Designing a minibinder for a Solitalea DUF4442 protein

The target is a DUF4442 domain-containing protein from Solitalea, and the sequence used here may cover just one domain of it.

Target sequence: MKQLNNLINKAKGSPFNLWMLNQVLWRAIPFNSPHRFKITTVTDENVVITMPYIRRNLNHIKGLHACGLATLCEYTCGMQLMNVLGAANYRIIMKDLHMDYHFQGKTDVSVDFRFTPQDAAQINTELESTDAVFKTFKLPVFDSQKNHICTATVNWQIKKWDKVKTKI

The site is mostly helical. Target residues P15, F16, W19 and M20 form a nonpolar patch, accompanied by K10, N17, Q23, W26 and R27. Target R36, in a loop, and K38, on a strand, add further positive charge.

The starting binder has 79 residues: MSEEEISEEDIEELREFFRELVENGEDFREFLREFEEEFSPVLSPEEIARILREAFGDYPPPFADQFIDVLREILERHR

A model of the two together, with the target as the first chain:
């Protein structure tokens, strides 16, 4: 977990380290590897991840598979939460995921998810008075022509790790 | 000399990643081609081959032969 944040931080300043981060994550998350979700931007304030229009990502009518789009959104949201909150400090668990599909994906698509240090500071303040915080995020997906393909609504449970082990 | 693209520290990280691929029995050929695809806009085929050769290190003949074949493909693709 601490090693993941070190890789993310290196990726912010170097095209090689961004490429290496994707190589590591494709192997660390085998479910995602065949789909080639690619982090193209990572900053302190946002992450951009693409899903390529390739055969392995298509349904039977050559649109991007609905569950692939859902996985893209879950991955994008979780990645930026870990980037800003720090995986060593917080346990983040997806509680639910709701997808609204508007149009077929017929090109590469991308998700730009913003979550900033100010957002994390607010969560830290809330965690002073409760053991867990639940946060809902919306992630719109756009194709290469800026068409709005679908929207994910994702609810996350966020706790500090020391609260997870309070009985021991 | 452009140190912005790939440093000696980057090559060492690449070497360690190669070791893991071989130990896990992964097809490193796809990894090598993905490196080429990513960096071909900014690196020559000869520079890509040099970096990959430096990172690959010393492996027994089955792996060494396969690696050499990929390097040949990279260099020939640009002829």

It meets the target mainly through its first two helices. All structures and binding effects described here come from computation, and none has been measured. Every change is to the binder, and each design is built from and compared with the baseline, the best design up to that point.

After E38->H, how well does this binder bind?

Prediction: Probably less well than before. In helix 2, binder E38 lies against target W19 and forms a salt bridge with target K38. Histidine keeps the tryptophan contact but makes no link to the lysine, which may explain the decline. Binder F35 also loses contact with target F16.

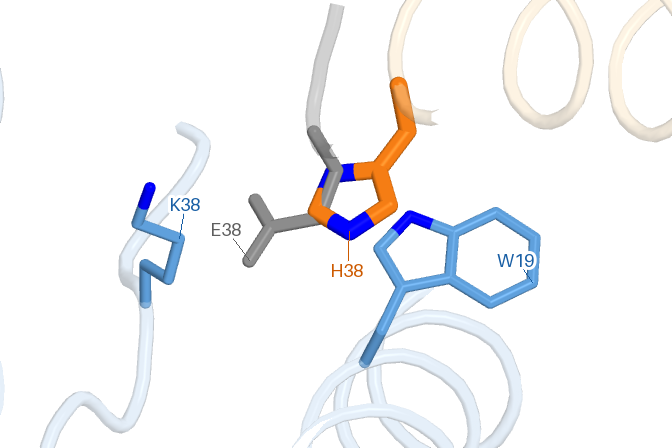
E38->H beside target W19 and K38, with the old side chain in gray, the new one in orange and target residues in blue. The close-ups each come from a single predicted structure, whose polar contacts are dashed; the text goes by what most predictions agree on, which may be fewer bonds.

True or false: compared with the baseline, does L71->I change binding very little?

Prediction: True. Position 71 is in helix 4, and neither side chain has a lasting contact with the target. The salt bridge between binder E30 and target R36 disappears at little apparent cost. The baseline stays as it is.

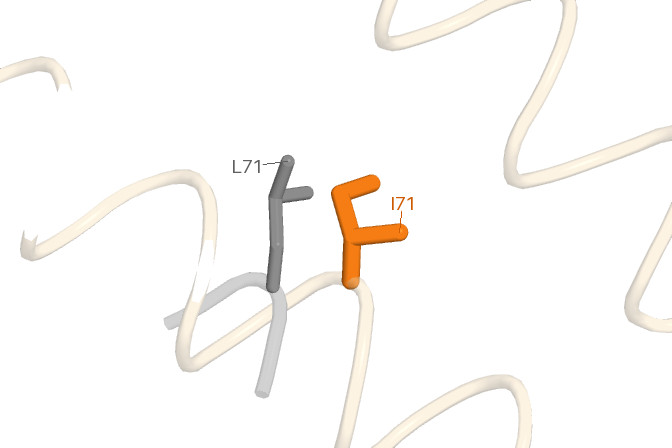
L71->I, with no target residue near enough to draw.

Would you estimate that E26->L + F31->L + F39->Y improves, impairs or maintains binding?

Prediction: It likely impairs binding severely, and no reliable bound arrangement emerges. In the baseline, the binder's loop residue E26 pairs with target R27. In helix 2, F31 rests on target W19 and Q23, and F39 on target F16 and W19. The changes remove a charge, replace a ring and add a hydroxyl at a nonpolar contact, but their effects cannot be separated.

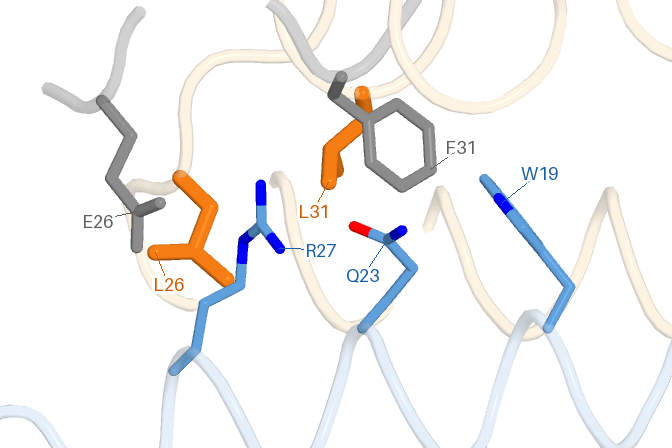
F31->L and E26->L with target W19, Q23 and R27.

Does L21->F damage binding to the target?

Prediction: It does; binding suffers. Both side chains at this helix 1 position lie against target R27. Binder D10 gains a hydrogen bond to target N17, while binder E30 loses its bridge to target R36, a loss that L71->I tolerates. The larger ring may fit less comfortably, but the contacts offer no clear explanation.

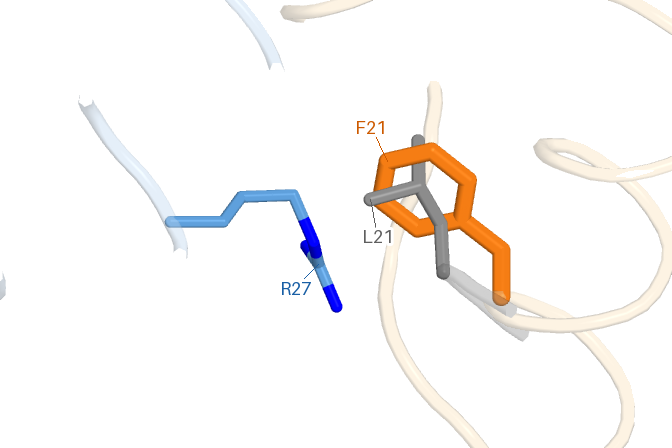
L21->F next to target R27.

After E5->K, how well does this binder bind?

Prediction: Probably about as well as before. Position 5 lies in the loop before helix 1, where neither glutamate nor lysine consistently reaches the target. Reversing a charge that has no partner seems to matter little, and the starting design remains the baseline.

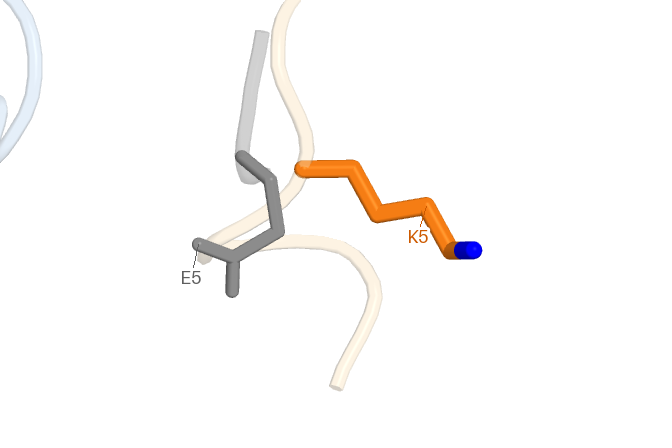
E5->K, with no target residue close enough to appear.

True or false: does E5->L + F31->P + F63->H leave binding nearly unchanged?

Prediction: False; binding improves. Binder L5 now grazes target P15, while position 63, in helix 4, stays clear of the interface. In helix 2, P31 only brushes target W19 and Q23, where phenylalanine sat firmly. Binder F39 gains contact with target P15, and binder F17 loses target V24.

The binder may settle differently on the nonpolar patch, though no single change can take the credit. The ring at position 31 is evidently dispensable in this combination. All three changes enter the baseline.

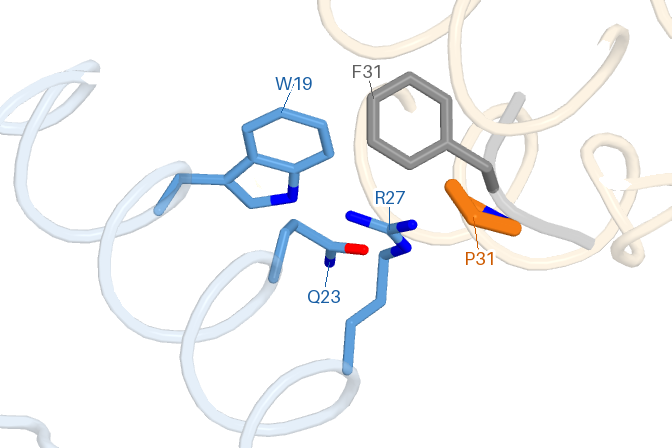
F31->P with target W19, Q23 and R27.

Is E38->K likely to improve, impair or maintain binding?

Prediction: It likely impairs binding. The binder's new lysine lies against target P15 and W19, but the salt bridge to target K38 is gone. Binder F17 gains contact with target W19 as binder F39 loses it. As with histidine, the missing polar link is a plausible cause, perhaps compounded here by repulsion between like charges.

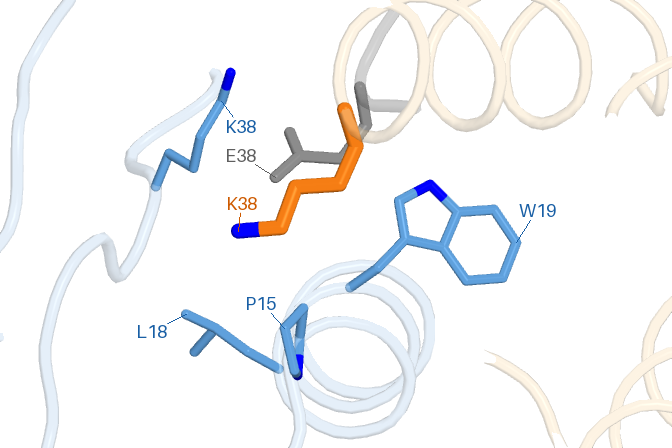
E38->K among target P15, L18, W19 and K38.

Does L21->I harm binding to the target?

Prediction: It doesn't; binding is stable. Isoleucine branches closer to the backbone and makes only glancing contact with target R27. Together with the phenylalanine result, this suggests that a leucine-sized side chain suits the spot without needing to press tightly. The baseline keeps L21.

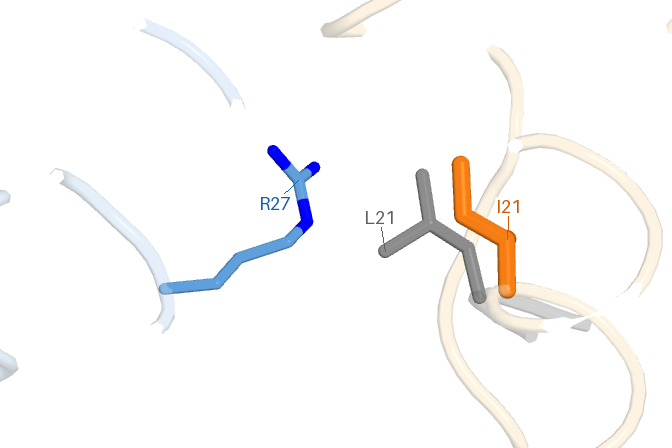
L21->I beside target R27.

After E13->D + E26->M + F39->M, how well does this binder bind?

Prediction: Probably less well than before. In helix 1, binder D13 forms a salt bridge with target K10, which E13 only skims in this baseline, along with target F16 and M20. Binder M26 gives up the bridge to target R27, and M39 keeps target P15 and F16 but loses W19.

Elsewhere, binder E9 pairs with target K10, binder D10 hydrogen-bonds to target N17, and binder F17 reaches target W19. These gains apparently fail to offset the lost charge pair or ring, although no one change is isolated.

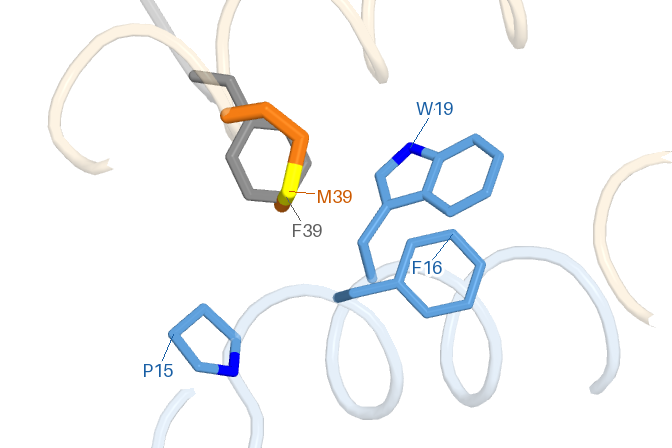
F39->M against target P15, F16 and W19.

True or false: does L14->I make very little difference to binding?

Prediction: False; binding deteriorates. From helix 1, binder L14 touches both target F16 and W19, whereas isoleucine keeps only W19. Binder L5 picks up target F16, and binder D10 gains hydrogen bonds to target S14 and N17, without making up the difference. Shape appears to matter here, since leucine and isoleucine are equal in size and both nonpolar.

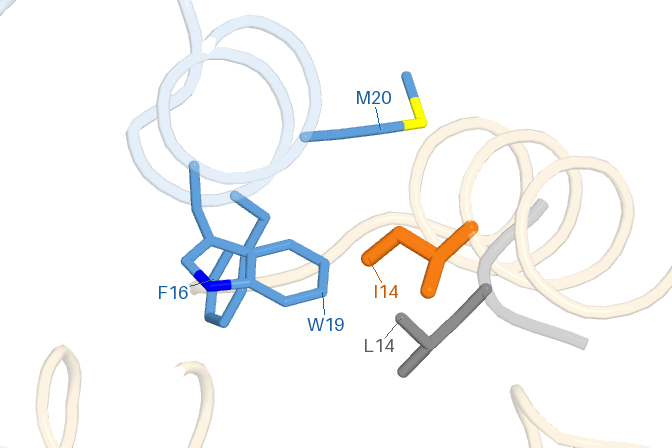
L14->I with target F16, W19 and M20.

Would you expect E34->D to improve, impair or maintain binding?

Prediction: It likely improves binding. In helix 2, both acids hydrogen-bond to target Q23 and form a salt bridge with target R36, so the contacts alone do not explain the gain. The shorter aspartate may hold the same partners with less flexibility to give up. D34 joins the baseline.

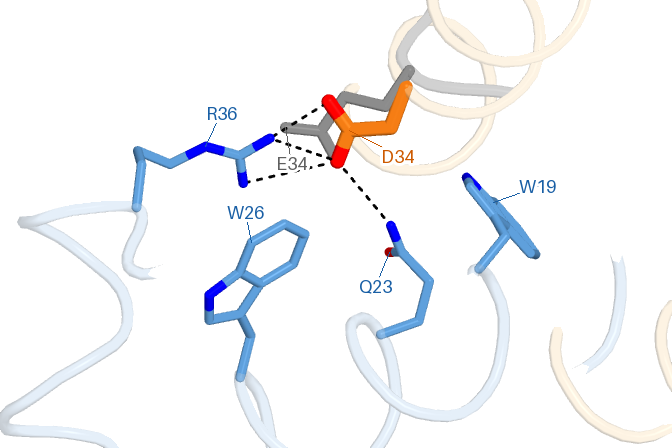
E34->D amid target W19, Q23, W26 and R36.

Does E13->T damage binding to the target?

Prediction: It doesn't; binding holds steady. In the current baseline, binder E13 forms a salt bridge with target K10. Threonine trades that for contact with target F16 and M20, so either a charge pair or modest nonpolar contact seems to serve here. The baseline retains E13.

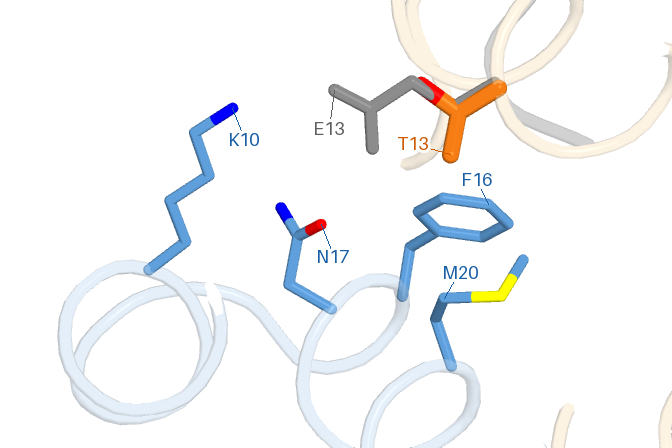
E13->T near target K10, F16, N17 and M20.

After L14->A + F17->Y + F35->H, how well does this binder bind?

Prediction: Probably far less well, with no dependable placement on the target. In the baseline, binder L14 and F35 cover target F16 and W19 from helices 1 and 2, while binder F17 rests on target M20, Q23 and R27. Shrinking the leucine and making both rings more polar plausibly undermines the nonpolar center of the interface, though the share of each change is unknown.

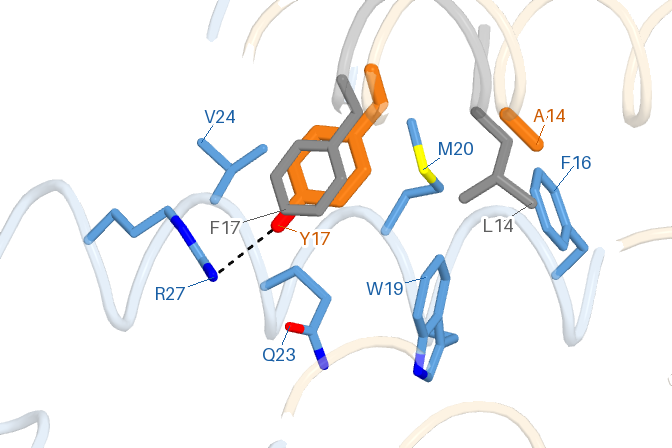
F17->Y and L14->A with target F16, W19, M20, Q23, V24 and R27.

True or false: does D10->R + L14->D + E30->R have little effect on binding?

Prediction: False; binding deteriorates sharply, and the bound arrangement becomes uncertain. Beforehand, binder D10 in helix 1 touches target F16, L14 covers target F16 and W19, and E30 in helix 2 pairs with target R36. The design would put a charge into the nonpolar patch and bring arginines toward an already positive site. Either could be costly.

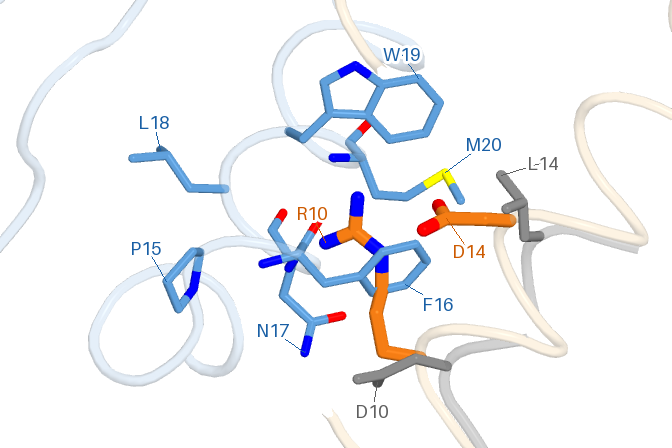
D10->R and L14->D, overlaid on the baseline's pose, with target P15, F16, N17, L18, W19 and M20.

Is E38->N likely to improve, impair or maintain binding?

Prediction: It likely maintains binding. Asparagine stays against target W19 and replaces the salt bridge to target K38 with a hydrogen bond. Binder D34 also gains a hydrogen bond to target W19. Set beside histidine and lysine, this suggests that position 38 needs a polar link to the target's lysine more than a negative charge. E38 stays in the baseline.

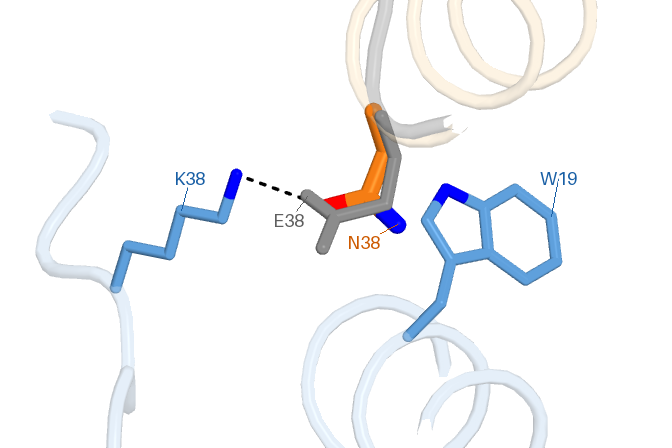
E38->N beside target W19 and K38.

Does D10->Y + E26->D + D34->L hurt binding to the target?

Prediction: It does; binding suffers greatly, and no trustworthy complex is found. In the baseline, binder D10 touches target F16, E26 pairs with target R27, and D34 holds target Q23 and R36. Leucine can make neither of D34's polar interactions, but the added bulk at position 10 and the shorter reach at 26 may also contribute.

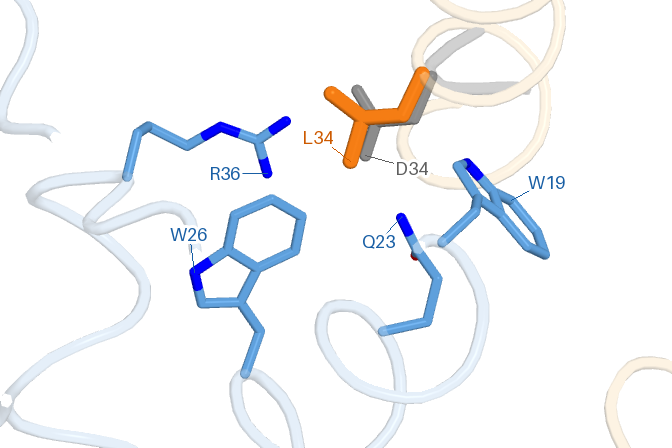
D34->L, superimposed on the baseline's pose, with target W19, Q23, W26 and R36.

After F35->P, how well does this binder bind?

Prediction: Probably much less well, with no convincing position on the target. This single change removes the ring that rests on target F16 and W19. Proline also lacks the backbone hydrogen that helices rely on, so it may distort helix 2. Lost contact and a disturbed helix could both be responsible.

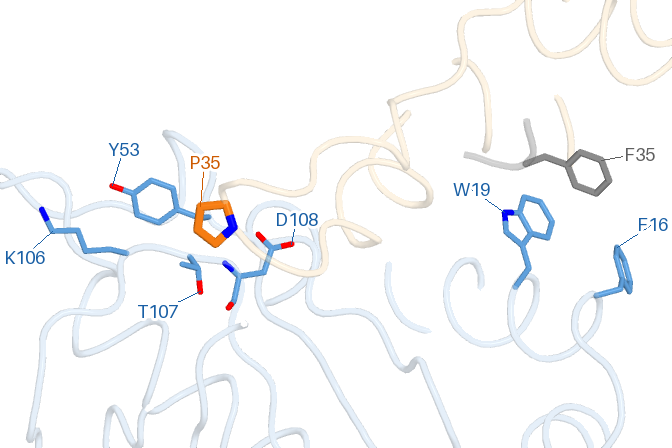
F35->P, laid onto the baseline's pose, with target F16, W19, Y53, K106, T107 and D108.

True or false: does D34->T change binding very little?

Prediction: False; binding weakens. Threonine keeps a hydrogen bond to target Q23 and adds hydrogen bonding to target W19, partly through backbone, but loses the salt bridge to target R36. Since both aspartate and glutamate make that bridge, the negative charge appears to matter here. The baseline keeps D34.

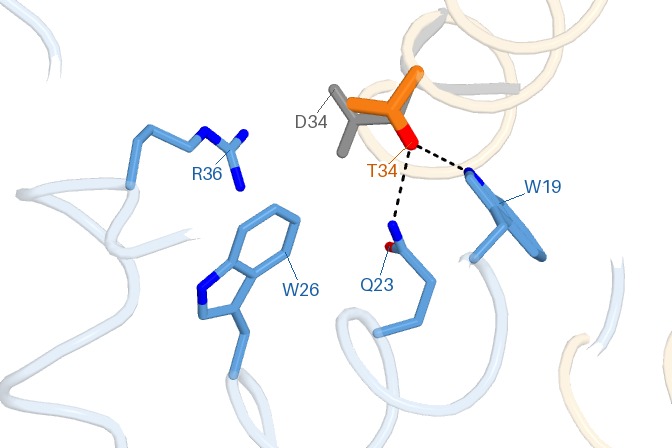
D34->T with target W19, Q23, W26 and R36.

The best design overall carries E5->L + F31->P + E34->D + F63->H. It is predicted to bind far better than the starting design, and its interface is modelled with confidence.

Final sequence: MSEELISEEDIEELREFFRELVENGEDFREPLRDFEEEFSPVLSPEEIARILREAFGDYPPPHADQFIDVLREILERHR

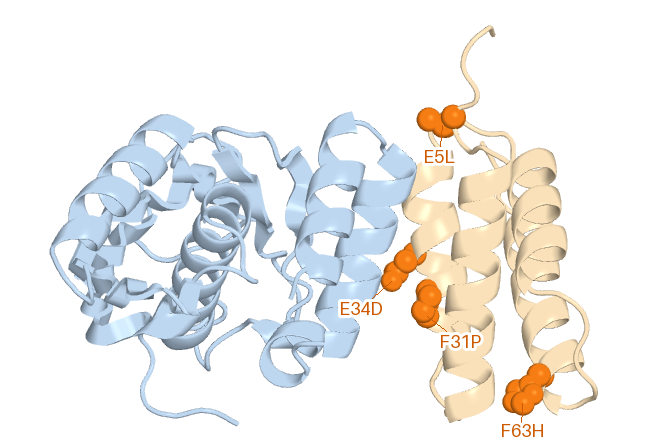
The whole final complex, with the target in pale blue, the binder in pale orange and the side chains that differ from the start as orange spheres.

What does this target want from a binder? The predictions favor a nonpolar center over target F16 and W19, supplied by leucine at binder position 14 and phenylalanines at 35 and 39. Binder F17 extends it across target M20, Q23 and R27, and a leucine-sized residue suits position 21. Single changes support the choices at 14, 21 and 35, while 17 and 39 are tested only in combinations.

Around that center, the predictions favor partners for the target's positive charges. Binder position 34 does best with aspartate, which holds target Q23 and R36, and position 38 takes glutamate or asparagine to engage target K38. Binder E20 and E26 pair with target R27, and binder E30 with target R36, though none is tested alone. Position 13 accepts glutamate or threonine.

The predictions argue against isoleucine at binder position 14, phenylalanine at 21, threonine at 34, proline at 35, and histidine or lysine at 38. They also suggest caution with combinations that make the center more polar, and new hydrogen bonds do not reliably make up for a lost nonpolar contact or charge pair.